Nanobody substitutions against TonB

The target is the energy transducer TonB from Erythrobacteraceae, possibly a single domain of it: VPSGAMNCTVTLMRSAPLQRAPPPPPPSVPPTQAQPRNAAEWITTSDYRPSWVSREYTGTVTVSLNVGANGRVAGCNVTGGSAPQELKDASCRLIERRARFNAATRNGDDVAGTYTTSIRWQLPD

The starting nanobody, numbered sequentially like the target: QVQLVESGGGLVQAEGSLRLSCLVSGDVPNVLYMGWYRQAPGKQREFVARIYLDGVTKYADSVRGRFTISKDNSKKTLYLQMGSLQPEDTAVYYCRLLSAESYWGQGTQVTVSS

Modelled complex:
């Protein structure tokens, strides 16, 4: 974790100047990791091109995603996998367009994060 | 709803020929391929032939050179021309259509007598 420092955040609906005591410490909220909301929709059988099907292209694509604070993918890098290069390239294009995340959080605030996963391209039984 | 209905099976003598048909009713988005499988009594269902959307065909070794798969998109019909039939070709033949889901017909019996 790059930041060990606690960020003090106080959210008030409306300031009430009736008190002179110092404000309480901000609540401690555990950080969370980026989590996909729609992983099953990133790549579907309709994304197979006919020539990929007839050549029986299959395999895995391992990707590292930069997930923005808005829950969208800001970058996609293929880091491995057994699939042919055309499937690797298609995987990043589809994920960048389609993936939606609950962003990572720190002190209750949405922040950028990374997410690593493997995608399996396989023909249905 | 999608239905596959096979026809053309029957009894034929060894070295004879049959043509199987499979009529597809309903609309199936994103077809990947169509094909034929067969199952003899007491055996597992096995691949026979398939034809991909781009027209490429593939055959099981046991039928290569004797069977020909084809399709007529205007009639929504898949065909299997079976020649030089042998008793070991006796089986129920099933039509399959593969998309996001796999669709199967009810099968048609082919019996090859010696």

All structures and binding effects described here come from computation, and none has been measured.

Q: In round 1, what does Asn30→Tyr/Ala100→Ser do to the starting nanobody?

A: The pair is predicted to stabilize the complex and becomes the parent sequence. In CDR1, Asn30 rests against target Ser46, whereas the larger Tyr30 also reaches target Thr45 and hydrogen-bonds to the backbone of target Tyr48. Nearby binder Leu32 gains contact with Thr45 too. Position 100, in CDR3, only grazes target Thr45 and Pro124 as either residue. The contacts point to the tyrosine as the source of the gain, though neither substitution is tested alone.

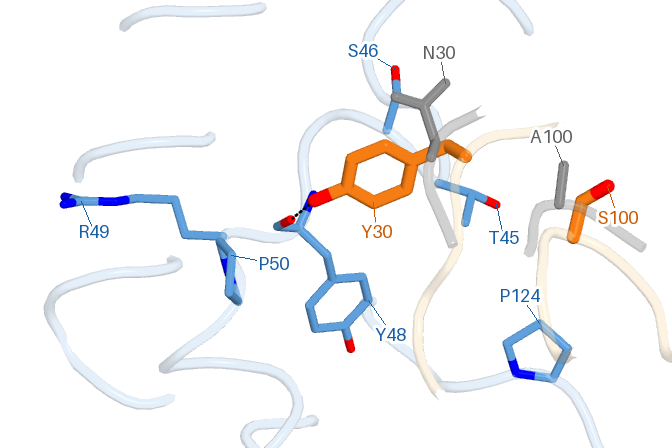
Asn30→Tyr/Ala100→Ser near target Thr45, Ser46, Tyr48 and Pro124, with old side chains gray, new ones orange and target residues blue. Only one of the repeated predictions is pictured each time, with dashes for its possible hydrogen bonds; the discussion ignores those that don't recur across predictions.

Q: How does Leu32→Met/Leu98→Gly compare in round 2?

A: It is inferior by the score, so the parent sequence stays. Met32 meets the same target residues as the leucine: Thr45, Tyr48, Val53 and Pro124. In CDR3, Gly98 loses most of the contact Leu98 makes with Pro124, while binder Tyr33 settles against that proline and hydrogen-bonds to its backbone. Methionine and glycine both add flexibility, which may make the loops costlier to hold in place.

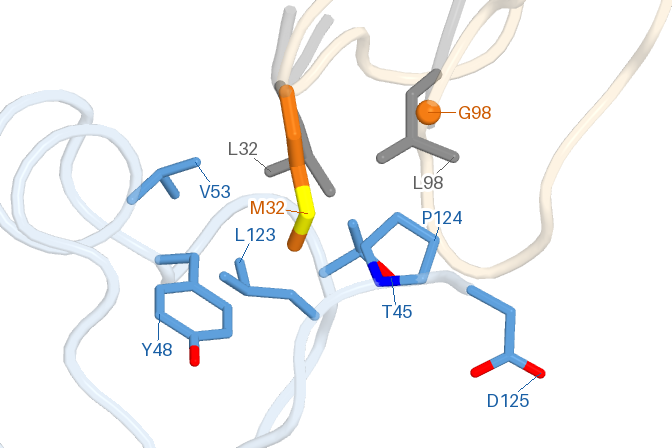
Leu32→Met/Leu98→Gly beside target Thr45, Tyr48, Val53 and Pro124.

Q: Round 3 makes Arg96→His/Ser100→Leu in CDR3. What follows?

A: This is expected to hurt badly and is dropped. In the parent sequence, Arg96 hydrogen-bonds to the backbone of target Asp125, and Ser100 lightly brushes target Thr45 and Pro124. The variant cannot be placed reliably on the target, so its contacts are unknown. Histidine may be too short to replace the arginine, or leucine too bulky at position 100.

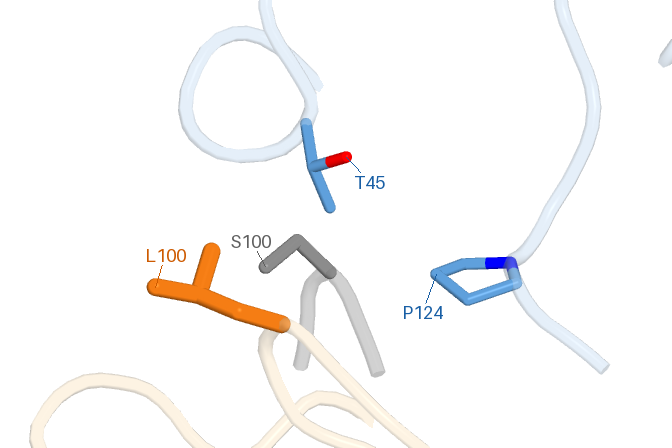
Ser100→Leu with target Thr45 and Pro124.

Q: What comes of Tyr30→Asp/Ser102→Thr in round 4?

A: The variant is far inferior by the score and is set aside. No dependable binding arrangement emerges. Aspartate replaces the ring lying against target Thr45 and Ser46 with a short, charged group. Threonine keeps a hydroxyl, but its extra methyl could disturb the hydrogen bond from CDR3 Ser102 to the backbone of target Asp125.

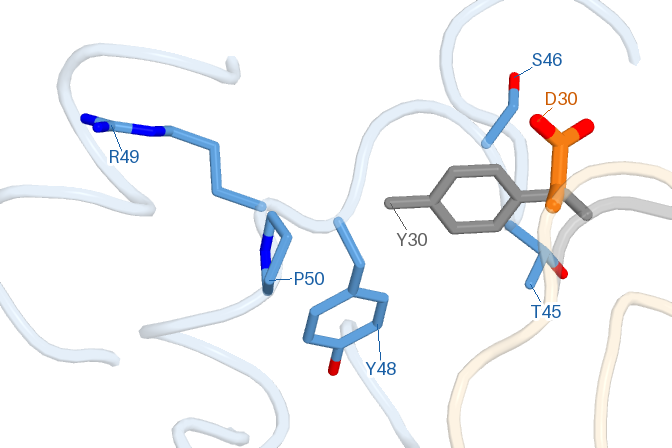
Tyr30→Asp near target Thr45, Ser46 and Tyr48.

Q: And Tyr30→Asn/Val56→Leu, in round 5?

A: These are predicted to destabilize the complex greatly and are not kept. Returning to asparagine presumably gives up the tyrosine's added contacts, while leucine changes the shape of a CDR2 side chain that rests on target Ser54. The variant's position on the target is uncertain. Because the starting design can be placed with Asn30, Leu56 may share the blame.

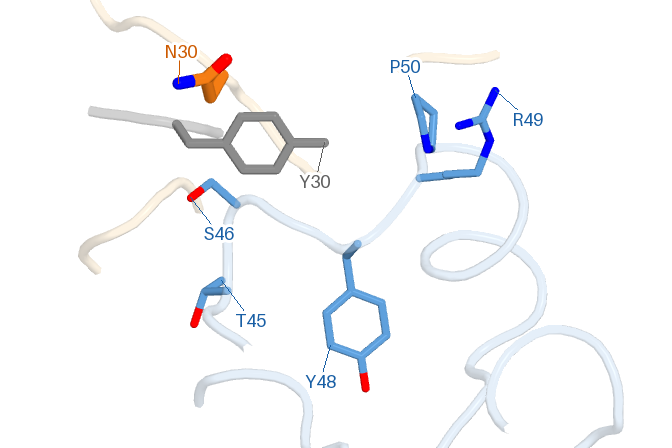
Tyr30→Asn near target Thr45, Ser46 and Tyr48.

Q: What is the effect of Leu98→Ala alone in round 6?

A: It is expected to help, and the variant becomes the parent sequence. Leu98 sits against target Pro124, which alanine only skims, and binder Tyr33 gains a hydrogen bond to that proline's backbone. A smaller side chain may let the neighboring residues fit better. Round 2 shows a similar shift with a poorer result, which suggests that the trouble there lies in Met32, in glycine's flexibility, or in both.

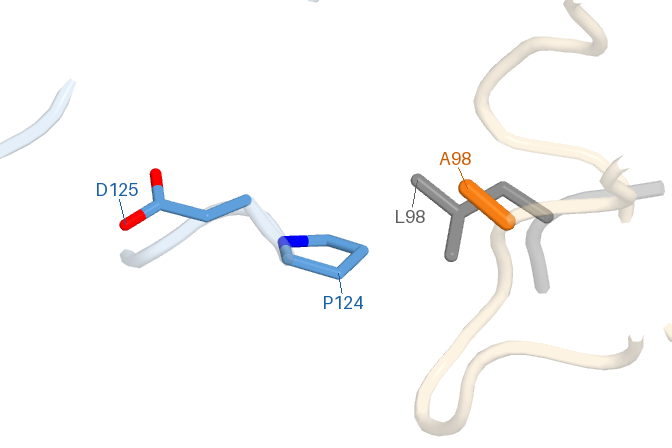
Leu98→Ala beside target Pro124 and Asp125.

Q: Round 7 turns to CDR2 with Leu53→Val/Lys58→Ile. How does it fare?

A: By the score it is much inferior, leaving the parent sequence unchanged. Binder Leu53 lies against target Pro50, and binder Lys58 forms a salt bridge with target Glu56. Valine has less reach, and isoleucine has no charge to pair with glutamate. Either loss could explain why the variant has no trustworthy placement.

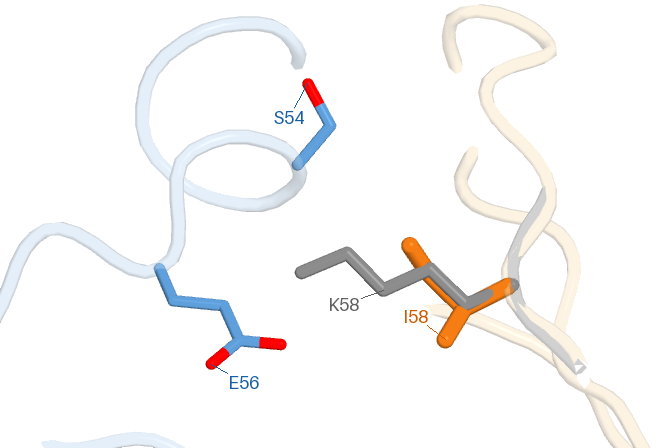
Lys58→Ile near target Ser54 and Glu56, with the variant laid onto the parent's pose.

Q: What happens with Tyr30→Phe/Tyr52→His in round 8?

A: A large destabilization is predicted, and the pair is discarded. How it would dock is unclear. Phe30 keeps the ring but lacks the hydroxyl that probably bonds to the backbone of target Tyr48. In CDR2, Tyr52 covers target Val53 and Ser54 while hydrogen-bonding to target Glu56, a span that the smaller histidine may not manage.

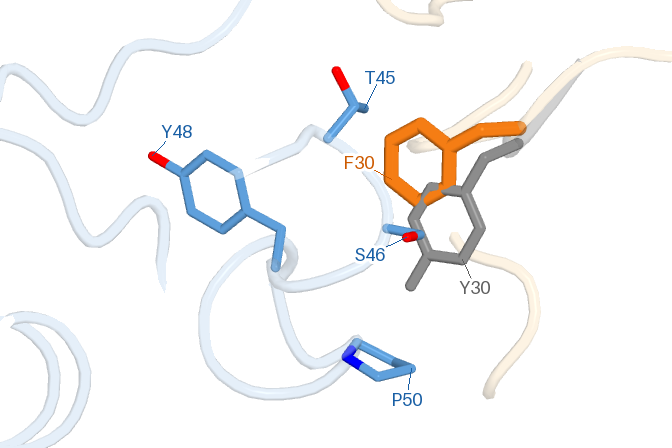
Tyr30→Phe near target Thr45, Ser46 and Tyr48, overlaid on the parent's pose.

Q: Where does Leu32→Tyr/Arg96→Asn stand in round 9?

A: It is expected to hurt severely and goes no further. Leu32 nestles among target Thr45, Tyr48, Val53, Leu123 and Pro124, a largely nonpolar patch where tyrosine may be too big. Asn96 probably falls short of the target Asp125 backbone that arginine reaches. With no credible model of the complex, both explanations are tentative.

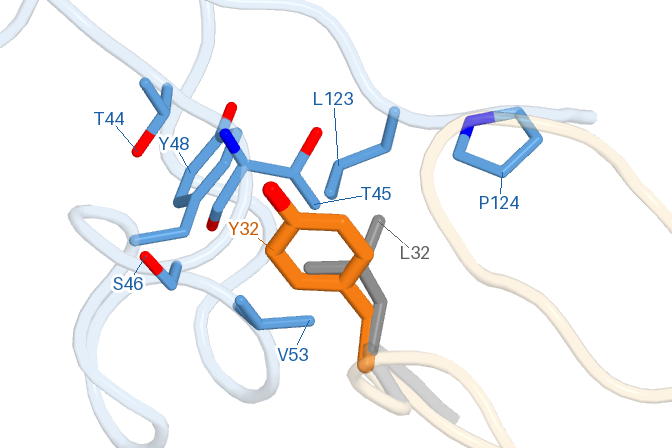
Leu32→Tyr among target Thr45, Tyr48, Val53, Leu123 and Pro124, overlaid on the parent's pose.

Q: What does round 10 show about Ser102→Gly?

A: Glycine is inferior by the score, so serine stays. In the current parent sequence, Ser102 has just a glancing contact with target Pro124, and Gly102 has no consistent contact at all. So small a change hardly explains the result, and a looser CDR3 backbone may contribute.

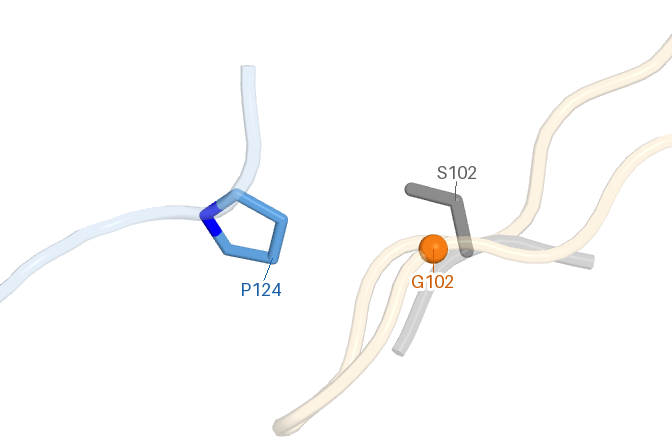
Ser102→Gly near target Pro124.

Q: Round 11 brings Tyr33→Phe/Ser99→Thr. What is the result?

A: The substitutions are predicted to stabilize the complex and are carried forward in the parent sequence. CDR1 position 33 trades its hydrogen bond to the backbone of target Pro124 for nonpolar contact with that residue, a natural pairing of phenyl and proline rings. In CDR3, Ser99 grazes target Thr45 and Pro124, and Thr99 only the proline. Binder Arg50, paired with target Glu56 in the starting design, gains a hydrogen bond to the backbone of target Asp125. Neither substitution can be credited separately, but the Tyr33 hydrogen bond appears dispensable.

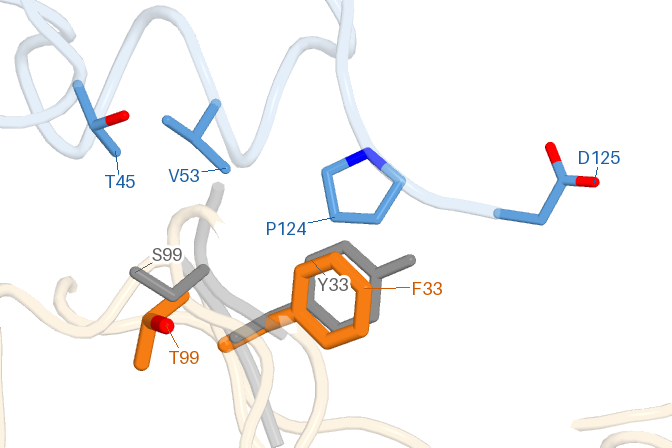
Tyr33→Phe/Ser99→Thr near target Thr45, Pro124 and Asp125.

Q: How does Tyr52→Arg/Asp54→Ser perform in round 12?

A: It is far inferior by the score and is not adopted. Arginine could in principle pair with target Glu56, but it lacks the tyrosine ring that lies over target Val53 and Ser54. Binder Asp54, also in CDR2, contacts target Pro50 and hydrogen-bonds to target Ser54, which a shorter serine may fail to do. The modelling settles on no clear arrangement.

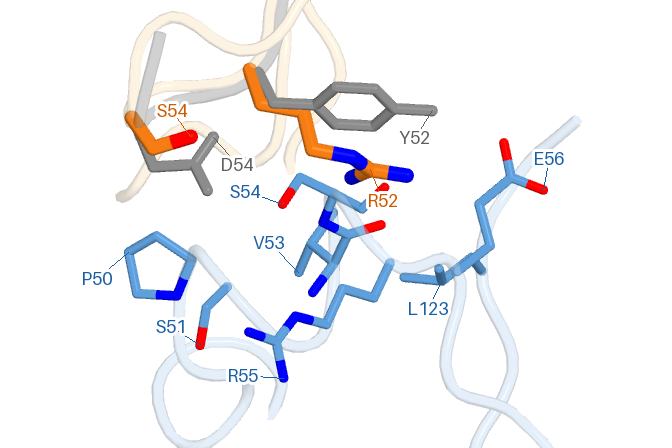
Tyr52→Arg/Asp54→Ser near target Pro50, Val53, Ser54 and Glu56, overlaid on the parent's pose.

Q: What about Glu101→Gly in round 13?

A: The two designs are about level by the score, and the parent sequence is retained. Neither residue at this CDR3 position keeps in contact with the target, which fits the indifference to losing both side chain and charge.

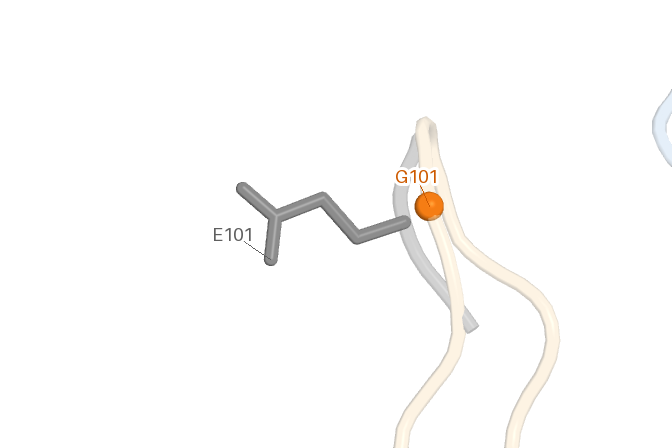
Glu101→Gly, with no target residue close enough to be drawn.

Q: Round 14 makes the single substitution Arg96→Phe. What does it do?

A: It is expected to hurt greatly, so arginine remains. Phenylalanine cannot supply the side-chain hydrogen bond to the backbone of target Asp125, and the variant has no reliable placement. Together with the histidine and asparagine variants, this suggests a need for a long, positively charged hydrogen-bond donor here.

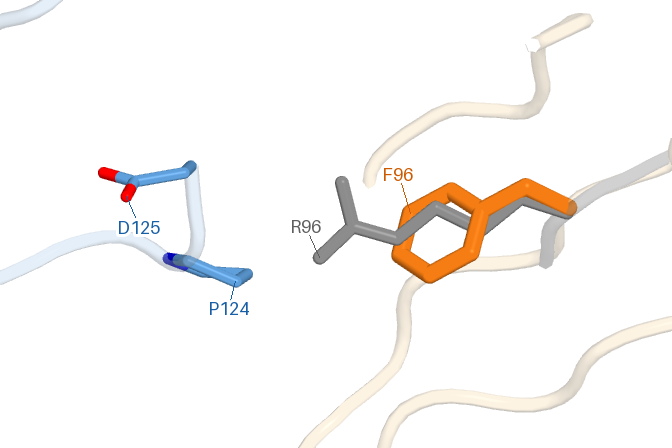
Arg96→Phe near target Pro124 and Asp125, overlaid on the parent's pose.

Q: How does Arg50→Tyr turn out in round 15?

A: The prediction is a sharply destabilized complex, and the substitution is rejected. From CDR2, Arg50 also hydrogen-bonds to the backbone of target Asp125. Tyrosine can donate a hydrogen bond, but it is rigid and neutral, and may suit the acidic surroundings of target Glu56 and Asp125 poorly. Its actual contacts are unknown because the docking is unresolved.

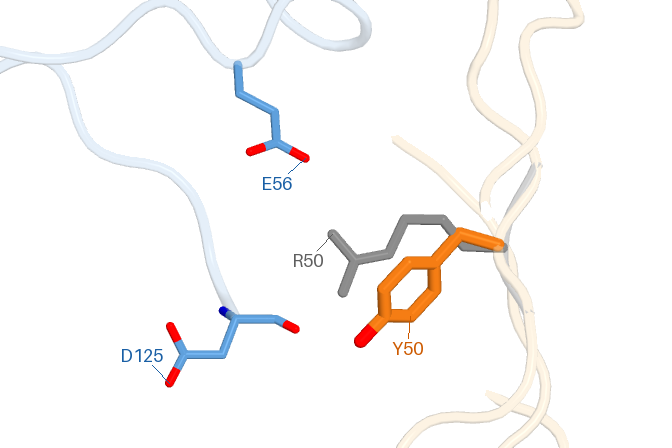
Arg50→Tyr near target Glu56 and Asp125, overlaid on the parent's pose.

Q: What does Tyr30→Asp/Phe33→Tyr yield in round 16?

A: This pair is much inferior by the score and is left behind. Asp30 still touches target Ser46 but loses the contact with target Thr45 and the bond to the backbone of target Tyr48. Tyr33 exchanges nonpolar contact with target Pro124 for hydrogen bonds to the backbone of Pro124 and Asp125. Since earlier parent sequences tolerate Tyr33, and Asp30 also appears in round 4, the aspartate is the likelier main cause.

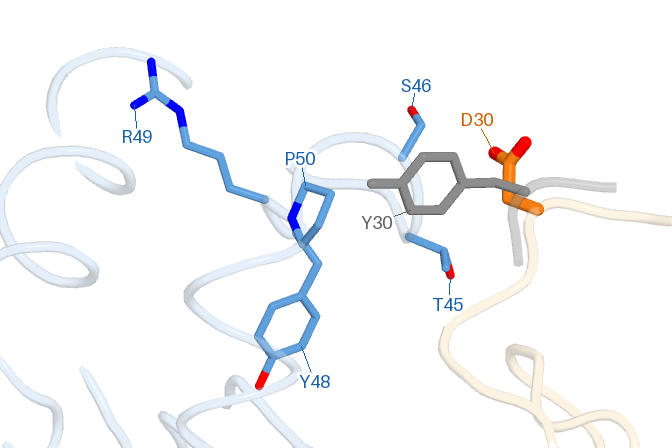
Tyr30→Asp near target Thr45, Ser46 and Tyr48.

Q: In round 17, what is the effect of Tyr52→Lys?

A: Lysine is predicted to destabilize the complex heavily and is not kept. It offers a positive charge to target Glu56, yet no convincing arrangement is found. As with arginine in round 12, charge seems a poor replacement for a ring that covers target Val53 and Ser54 and carries a hydroxyl to the glutamate.

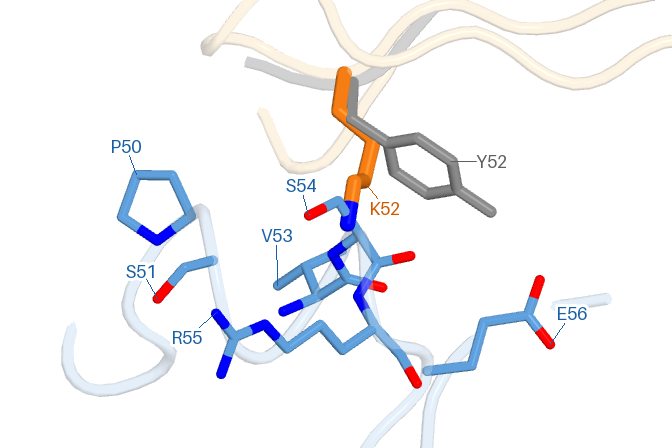
Tyr52→Lys near target Val53, Ser54 and Glu56, overlaid on the parent's pose.

Q: How does Ser100→Asn compare in round 18?

A: It is expected to make little difference, and the parent sequence stands. Ser100 now rests against target Thr45, while asparagine makes only faint contact there. That contact therefore seems to contribute little.

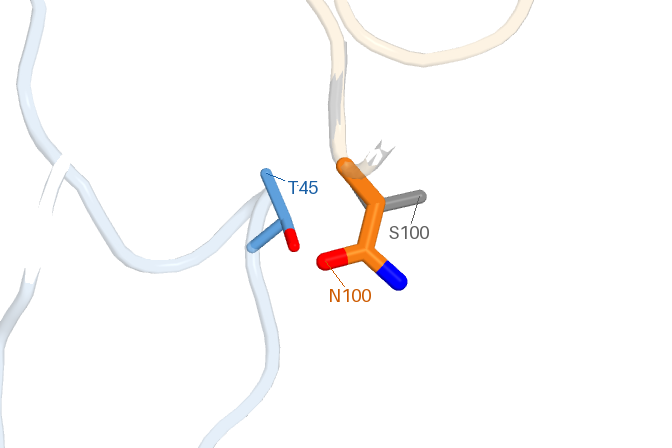
Ser100→Asn beside target Thr45.

Q: What results from Leu32→Val/Tyr52→Gln in round 19?

A: The variant is far inferior by the score and is dropped. Valine may underfill the patch around target Tyr48, Val53 and Leu123. Glutamine could hydrogen-bond to target Glu56 but, like lysine, has no ring. The variant cannot be positioned with any certainty, and the two effects cannot be separated.

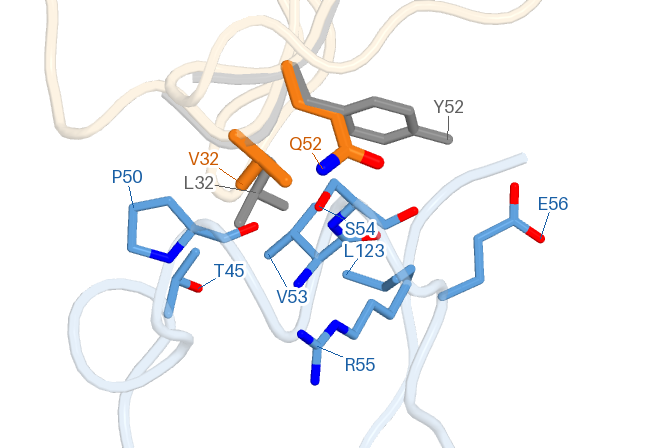
Leu32→Val/Tyr52→Gln near target Val53, Ser54, Glu56 and Leu123, overlaid on the parent's pose.

Q: Which design is best overall?

A: It is the parent sequence from round 11, carrying Asn30→Tyr/Tyr33→Phe/Leu98→Ala/Ser99→Thr/Ala100→Ser. It is far superior to the starting design by the score, although its interface is predicted with only moderate confidence.

Its sequence: QVQLVESGGGLVQAEGSLRLSCLVSGDVPYVLFMGWYRQAPGKQREFVARIYLDGVTKYADSVRGRFTISKDNSKKTLYLQMGSLQPEDTAVYYCRLATSESYWGQGTQVTVSS

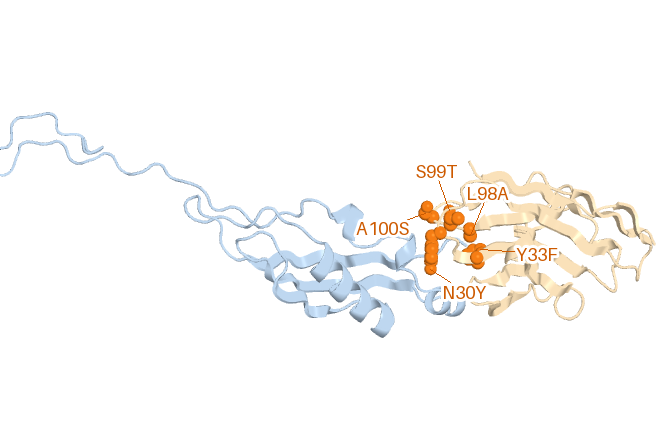
The whole final complex, with the target pale blue, the binder pale orange and side chains that differ from the start as orange spheres.

Q: What does this target want from a binder?

A: In CDR1, the predictions favor tyrosine at 30, lying against target Thr45 and Ser46 and bonding to the backbone of target Tyr48. They favor leucine at 32 for the nonpolar patch around target Val53, Leu123 and Pro124, and phenylalanine at 33 against the proline. The evidence for these positions comes from paired substitutions.

The clearest preferences, each supported by a single substitution, are for binder Tyr52, which combines a ring over target Val53 and Ser54 with a hydrogen bond to target Glu56, and for binder Arg50 and Arg96, which reach the backbone of target Asp125. Less directly, the predictions support keeping the rest of the CDR2 contacts: nonpolar Leu53 against target Pro50, Asp54 and Val56 at target Ser54, and positively charged Lys58 opposite target Glu56.

In CDR3, they favor alanine over leucine at 98, with threonine accepted at 99, serine or asparagine at 100, and apparent freedom at 101. They argue against glycine at 102, aspartate at 30, trading the ring at 52 for a positive charge, and putting aromatic residues in place of either interface arginine.